User: My target is an Asp/Glu/hydantoin racemase from Bacillales.

Target sequence: MKKRIGCLHAHYSNIPYIEQALSVYGAELLHFVDPALVYRISSDKTFSQVDAQQKVNEQLEWIAKANVDAILITCTNYIALLQEDQQTVTIPVIKIDEPLFEHLCKQAQPQLLLFTNPATVEGTMRRLHEYAQKIGKHPVVEALVIDNSFELIMQGKQEQYLTVVSDYMRSLLRTMSNNISISVAQLSMVDAARIVQSEMNIAIGNPLEALTSYMENVQTERR

Starting minibinder, 86 residues: GLAALGGSGRELAAIHMRLAMKMLIVNVMENPDIDPDGAFRALSPEQRRTLKEVMEEKQGDFERRAGDNEEYRRKVARLARLAAES

Structure prediction before any mutation:
Amino acid sequence: MKKRIGCLHAHYSNIPYIEQALSVYGAELLHFVDPALVYRISSDKTFSQVDAQQKVNEQLEWIAKANVDAILITCTNYIALLQEDQQTVTIPVIKIDEPLFEHLCKQAQPQLLLFTNPATVEGTMRRLHEYAQKIGKHPVVEALVIDNSFELIMQGKQEQYLTVVSDYMRSLLRTMSNNISISVAQLSMVDAARIVQSEMNIAIGNPLEALTSYMENVQTERR
Amino acid sequence: GLAALGGSGRELAAIHMRLAMKMLIVNVMENPDIDPDGAFRALSPEQRRTLKEVMEEKQGDFERRAGDNEEYRRKVARLARLAAES
């Protein structure tokens, strides 16, 4: 069945990732982008956290009026502002990183979660453990930062970034125990993960494939 | 190639060892045929150091995984004590 998904972004750069992932799923996507909210959160001293929380809730209500079946939030700053005890919409709200966390929590094997940006490791691992505790799971996971790659993406060197990340993952898989599964934590790593997975015929978890699997599972478990 | 794993090769080996020790804890805890003292005696000095570090940082995670299972909790506590004394 074709689903209509309202996507809430802080920055339009996430749109191509979501379009690429969900085009195979066949979902109709409506994109809502509010960079001004992120700017106000970071730069406007008169804009309180309560104001920001209210604005995110208003955005969700606005998106819900577009006759969508679910809302996908791709901005972790907006996710952090959500208060579960103040549920403002009745349709599912999907947080971009939680499908990957669900995937990790279902794995019996130990997981190696790969990053290129060291600044995101602590926050991601903390949210993973919080999510796992909430659903009563206790995955065995370690983080690994791929050296000398983050600077390339910051410099706009997309092709070099893809090459460095892919080469690292190939070498990792040749030397690592077959009992350890690998996933990538960041959207920017998905293309490298897909290439290496196809070349080596080894499953590599990624947030976009996890998202599509989550969407399929939600549909089949409903009623 | 191997150049892609240059300086990070030591970090990878350390992470691999940490994952192996975490899985050792799970296997000892959840497999009734595995004795914590025997499993600990089979470890190299380097593995014992890594197990000690894992327990110092993450023992609570394994206690939560054990839940209300007294045998699982006993095994986790025994491994932690063996590691601390080594």

What is the site like?

Model: It spans target strands carrying V140, E142 and L144, a helix bearing Y168 and L172, and loops that include P110, H138, D147 and I180. The binder faces it mainly with helix 1. All structures and binding effects here are computed, not measured.

User: What does the binder substitution L5H do?

Model: L5H is predicted to bind more weakly. In the starting design, this loop leucine rests against target Y168 and S171. With histidine, the binder cannot be placed reliably, so a loss of hydrophobic packing is only a plausible explanation.

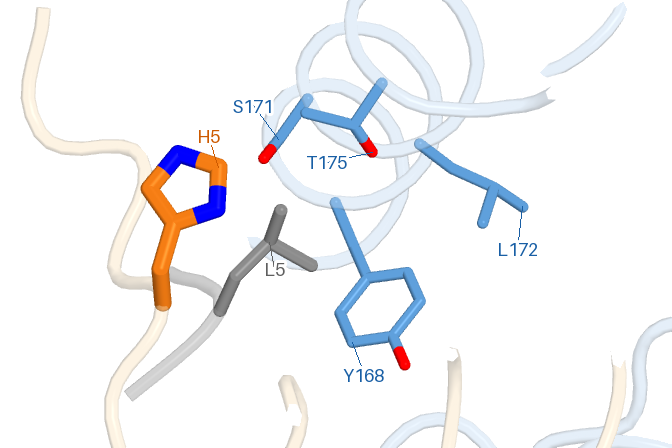
L5H beside target Y168, S171 and L172, with the old side chain gray, the new one orange and target residues blue. These views use one predicted model apiece and draw its polar contacts as dashes; the text follows the consensus of the predictions, so the two can differ.

User: And M23R, in helix 1?

Model: The predicted effect is negative, so the start remains the working design. Methionine lies against target P110 and V140, while the arginine variant has no dependable modelled position. That nonpolar patch probably accommodates a charge poorly.

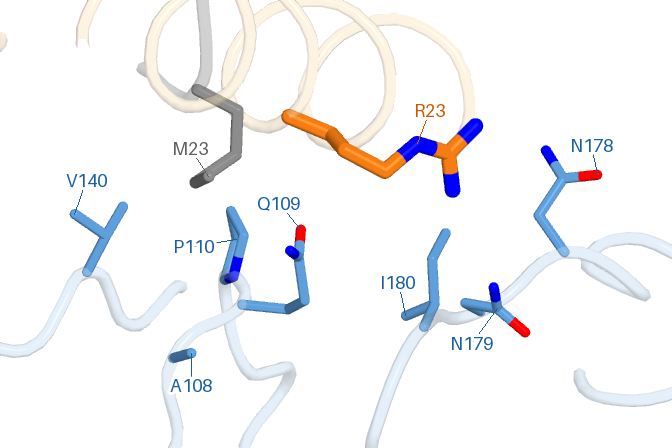
M23R with target P110, V140 and I180.

User: What about E11R/R65A?

Model: Predicted affinity increases, and this becomes the working design. In helix 1, E11 puts a negative charge near target D147, whereas arginine forms a salt bridge with it. In helix 4, A65 gives up arginine's packing against target H138 but hydrogen-bonds to it through the binder backbone. Relief of charge repulsion may explain the gain, though neither substitution is tested alone.

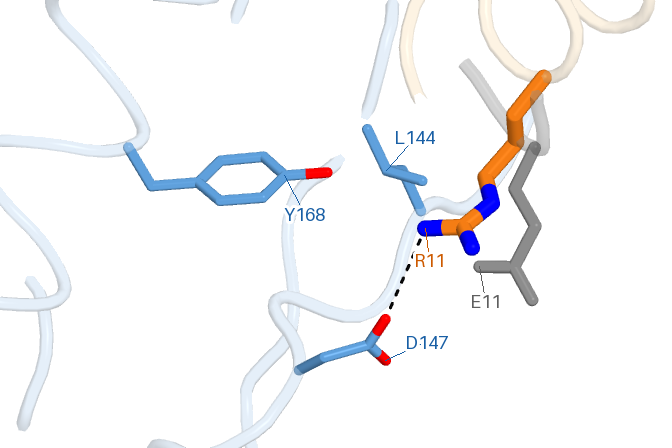
E11R with target L144, D147 and Y168.

User: How does G7I fare?

Model: It is predicted to bind more tightly and is carried forward. The loop glycine has no lasting target contact, but isoleucine reaches target L144, Y168 and L172. Its branched hydrocarbon side chain likely covers a hydrophobic patch between strand and helix.

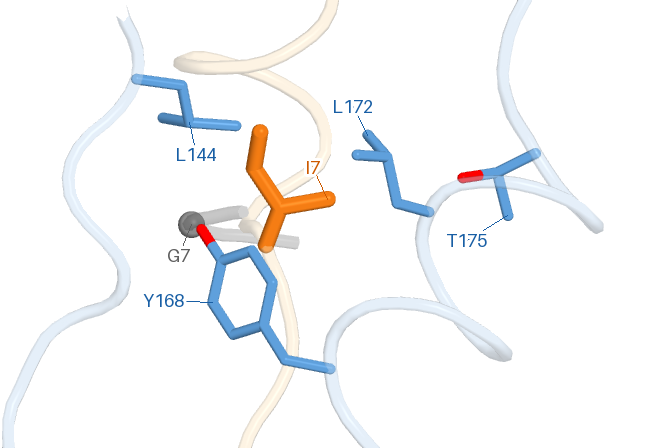
G7I with target L144, Y168 and L172, the old binder laid onto the new pose.

User: What happens with L12F?

Model: Predicted affinity decreases sharply. The helix 1 leucine touches target T175 and M176, and phenylalanine keeps both while adding L172. These contacts don't explain the drop, although the rigid, bulkier ring may fit poorly.

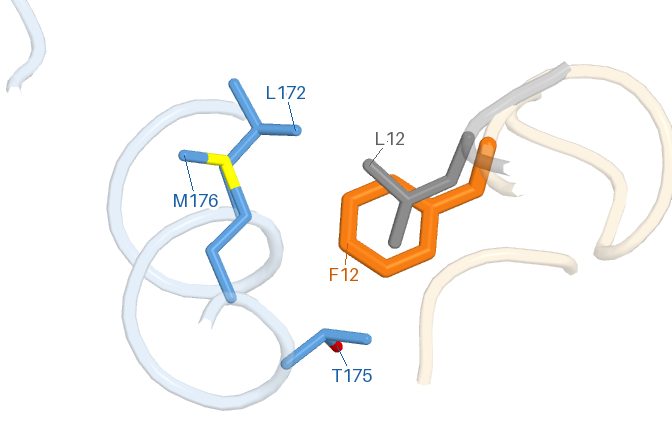
L12F with target L172, T175 and M176.

User: And A3N/M29L?

Model: Predicted binding is about the same, so neither is kept. Loop position 3 has no steady partner with either side chain. In helix 1, leucine loses methionine's contact with target H138, while elsewhere binder K58 gains a hydrogen bond to target H129 and binder A65 loses its own to target H138.

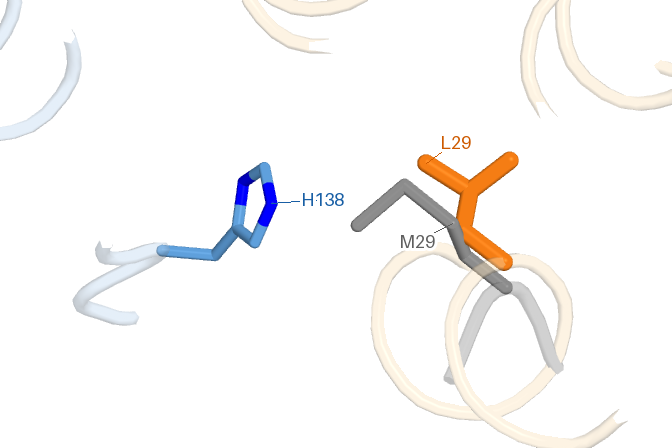
M29L with target H138.

User: What comes of H16F/D61R?

Model: The predicted effect is neutral, and the working design stays. In helix 1, phenylalanine preserves histidine's packing against target M176 and I180 but cannot make its hydrogen bond to the S177 backbone. In helix 4, D61 touches target H129, whereas R61 finds no steady partner here. This trial alone cannot separate the two effects.

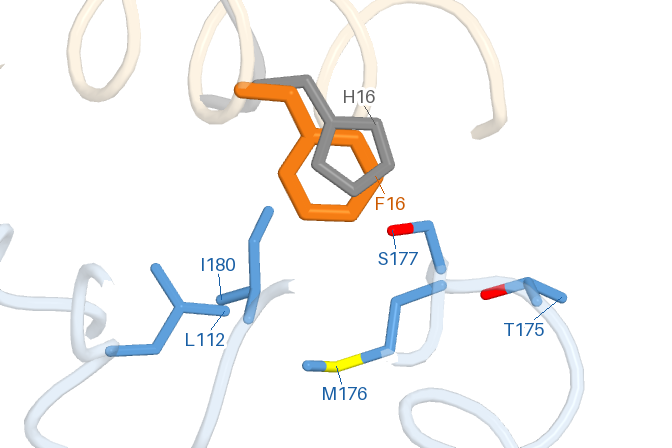
H16F with target M176, S177 and I180.

User: What about Y72H, in helix 5?

Model: Predicted affinity is essentially unchanged, and tyrosine stays. It only grazes target H138, and histidine makes no lasting contact, so there seems little to lose.

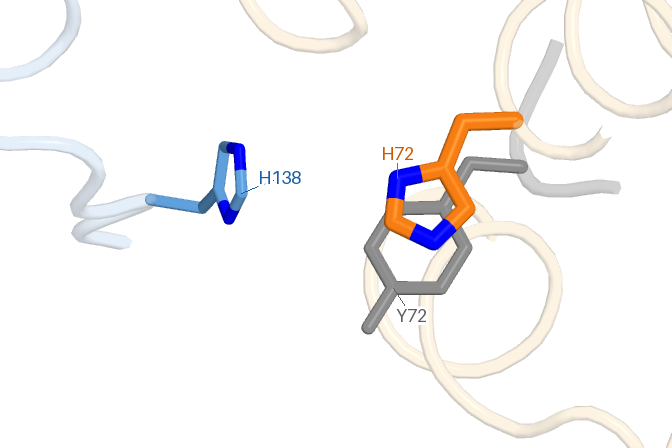
Y72H with target H138.

User: How does M29R compare?

Model: It is predicted to bind about as tightly and is not adopted. Arginine lies against target H138 as methionine does and adds a hydrogen bond, but binder A65 loses its backbone bond to that residue. The two changes may cancel.

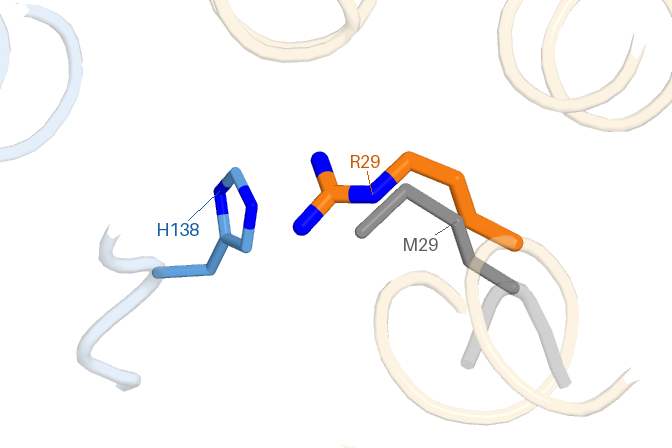
M29R with target H138.

User: And G60P?

Model: Predicted binding holds steady, and glycine is retained. Proline restricts the backbone, but neither residue engages the target from this loop, which may explain the tolerance.

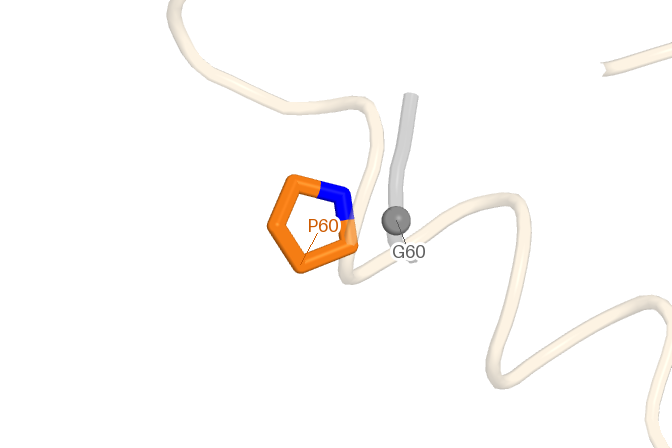
G60P, with no target residue near enough to draw.

User: What does L19S do?

Model: The predicted effect is strongly negative. From the middle of helix 1, leucine nestles among target P110, V140, V141, E142 and I180. Serine reaches only P110. Being small and polar, it probably leaves the largely hydrophobic centre of the site unfilled.

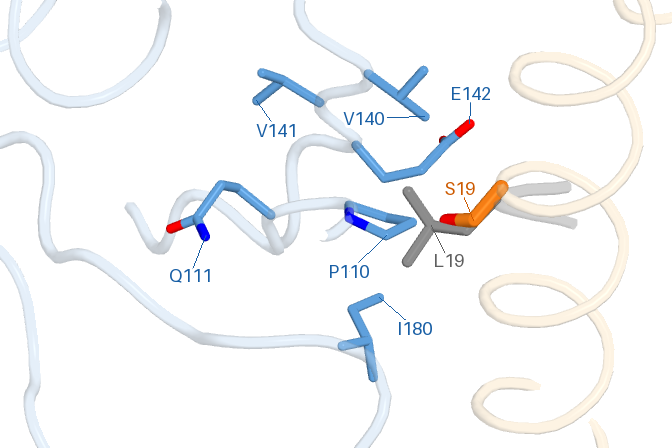
L19S with target P110, V140, V141, E142 and I180.

User: What about R11M?

Model: Predicted affinity hardly moves, so arginine remains. R11 contacts target L144, hydrogen-bonds to the V145 backbone and pairs with D147, while methionine merely brushes target Y168. The salt bridge thus appears dispensable. Avoiding a negative charge here may matter more than supplying a positive one.

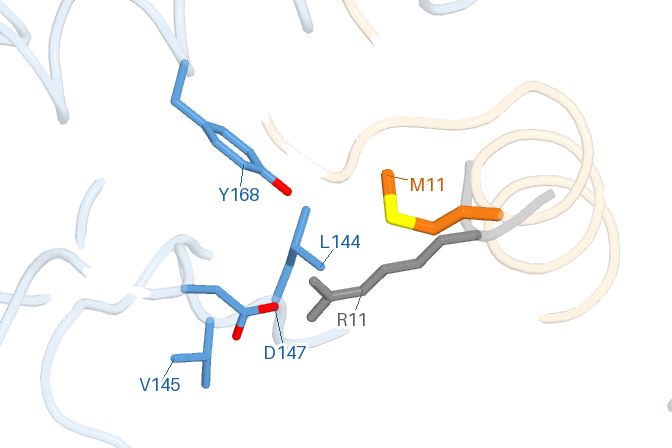
R11M with target L144, V145, D147 and Y168.

User: And A3I/L19K?

Model: This variant is predicted to bind far more weakly. It has no reliable placement, so its contacts are unknown. Binder A3 has no steady partner to lose, whereas lysine brings a charge to L19's mostly nonpolar surroundings. Given L19S, L19K is the likelier cause, though it is not isolated.

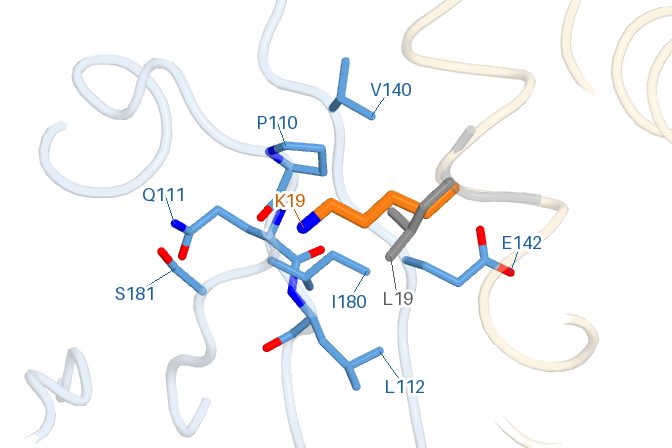
L19K laid onto the earlier design's pose, with target P110, V140, E142 and I180.

User: How does E30H fare?

Model: Predicted affinity decreases. Both side chains at this helix 1 position touch and hydrogen-bond to target H138, so their own contacts offer no explanation. Binder A65 loses its bond to H138, but that also happens in neutral trials.

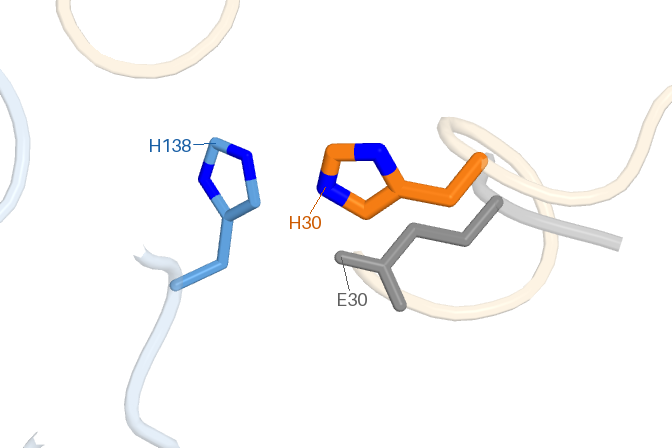
E30H with target H138.

User: What about D61R alone?

Model: The predicted effect is positive, and it joins the working design. Aspartate only touches target H129, while the longer arginine also hydrogen-bonds to it, plausibly supplying the gain. Since H16F/D61R is neutral on the same background, H16F appears to cancel that benefit.

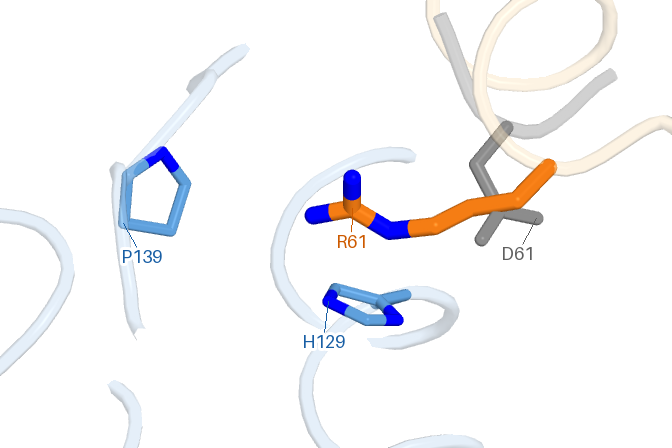
D61R with target H129 and P139.

User: And V26Q?

Model: V26Q is predicted to bind more weakly. The helix 1 valine sits against target H138 and V140. Glutamine trades that packing for a hydrogen bond to the H138 backbone, and binder L19 loses touch with target V140 and V141. New polar contacts elsewhere apparently fail to compensate.

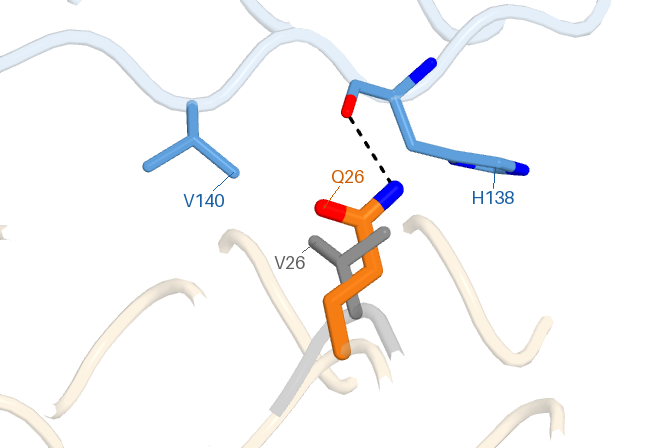
V26Q with target H138 and V140.

User: Which design ranks highest overall?

Model: G7I/E11R/D61R/R65A, which is predicted to bind far more tightly than the start, with a confidently modelled interface.

Its sequence: GLAALGISGRRLAAIHMRLAMKMLIVNVMENPDIDPDGAFRALSPEQRRTLKEVMEEKQGRFERAAGDNEEYRRKVARLARLAAES

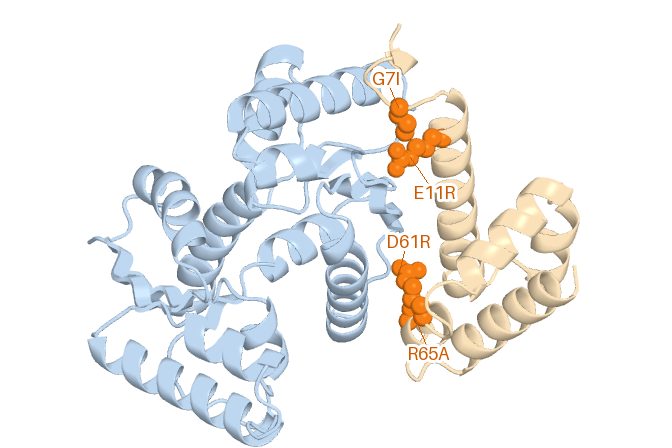
The final complex, with the target pale blue, the binder pale orange and the side chains of G7I/E11R/D61R/R65A as orange spheres.

User: So what does this target want from a binder?

Model: The predictions favor a nonpolar face on helix 1, with L19 at the centre, M23 and V26 around target V140, and leucine at position 12 beside target T175 and M176. Isoleucine at loop position 7 extends that face onto target L144, Y168 and L172.

Around it, they favor binder R61 by target H129, E30 by target H138, and probably H16 by target S177 and a non-acidic residue at position 11 near target D147. Binder R18 and K22 form salt bridges with target E142, though no trial tests them. Binder positions 29, 60 and 72 tolerate the substitutions tried.

The predictions argue against polar or charged replacements at binder positions 5, 19, 23 and 26, and against phenylalanine at 12, even where a substitution adds contacts.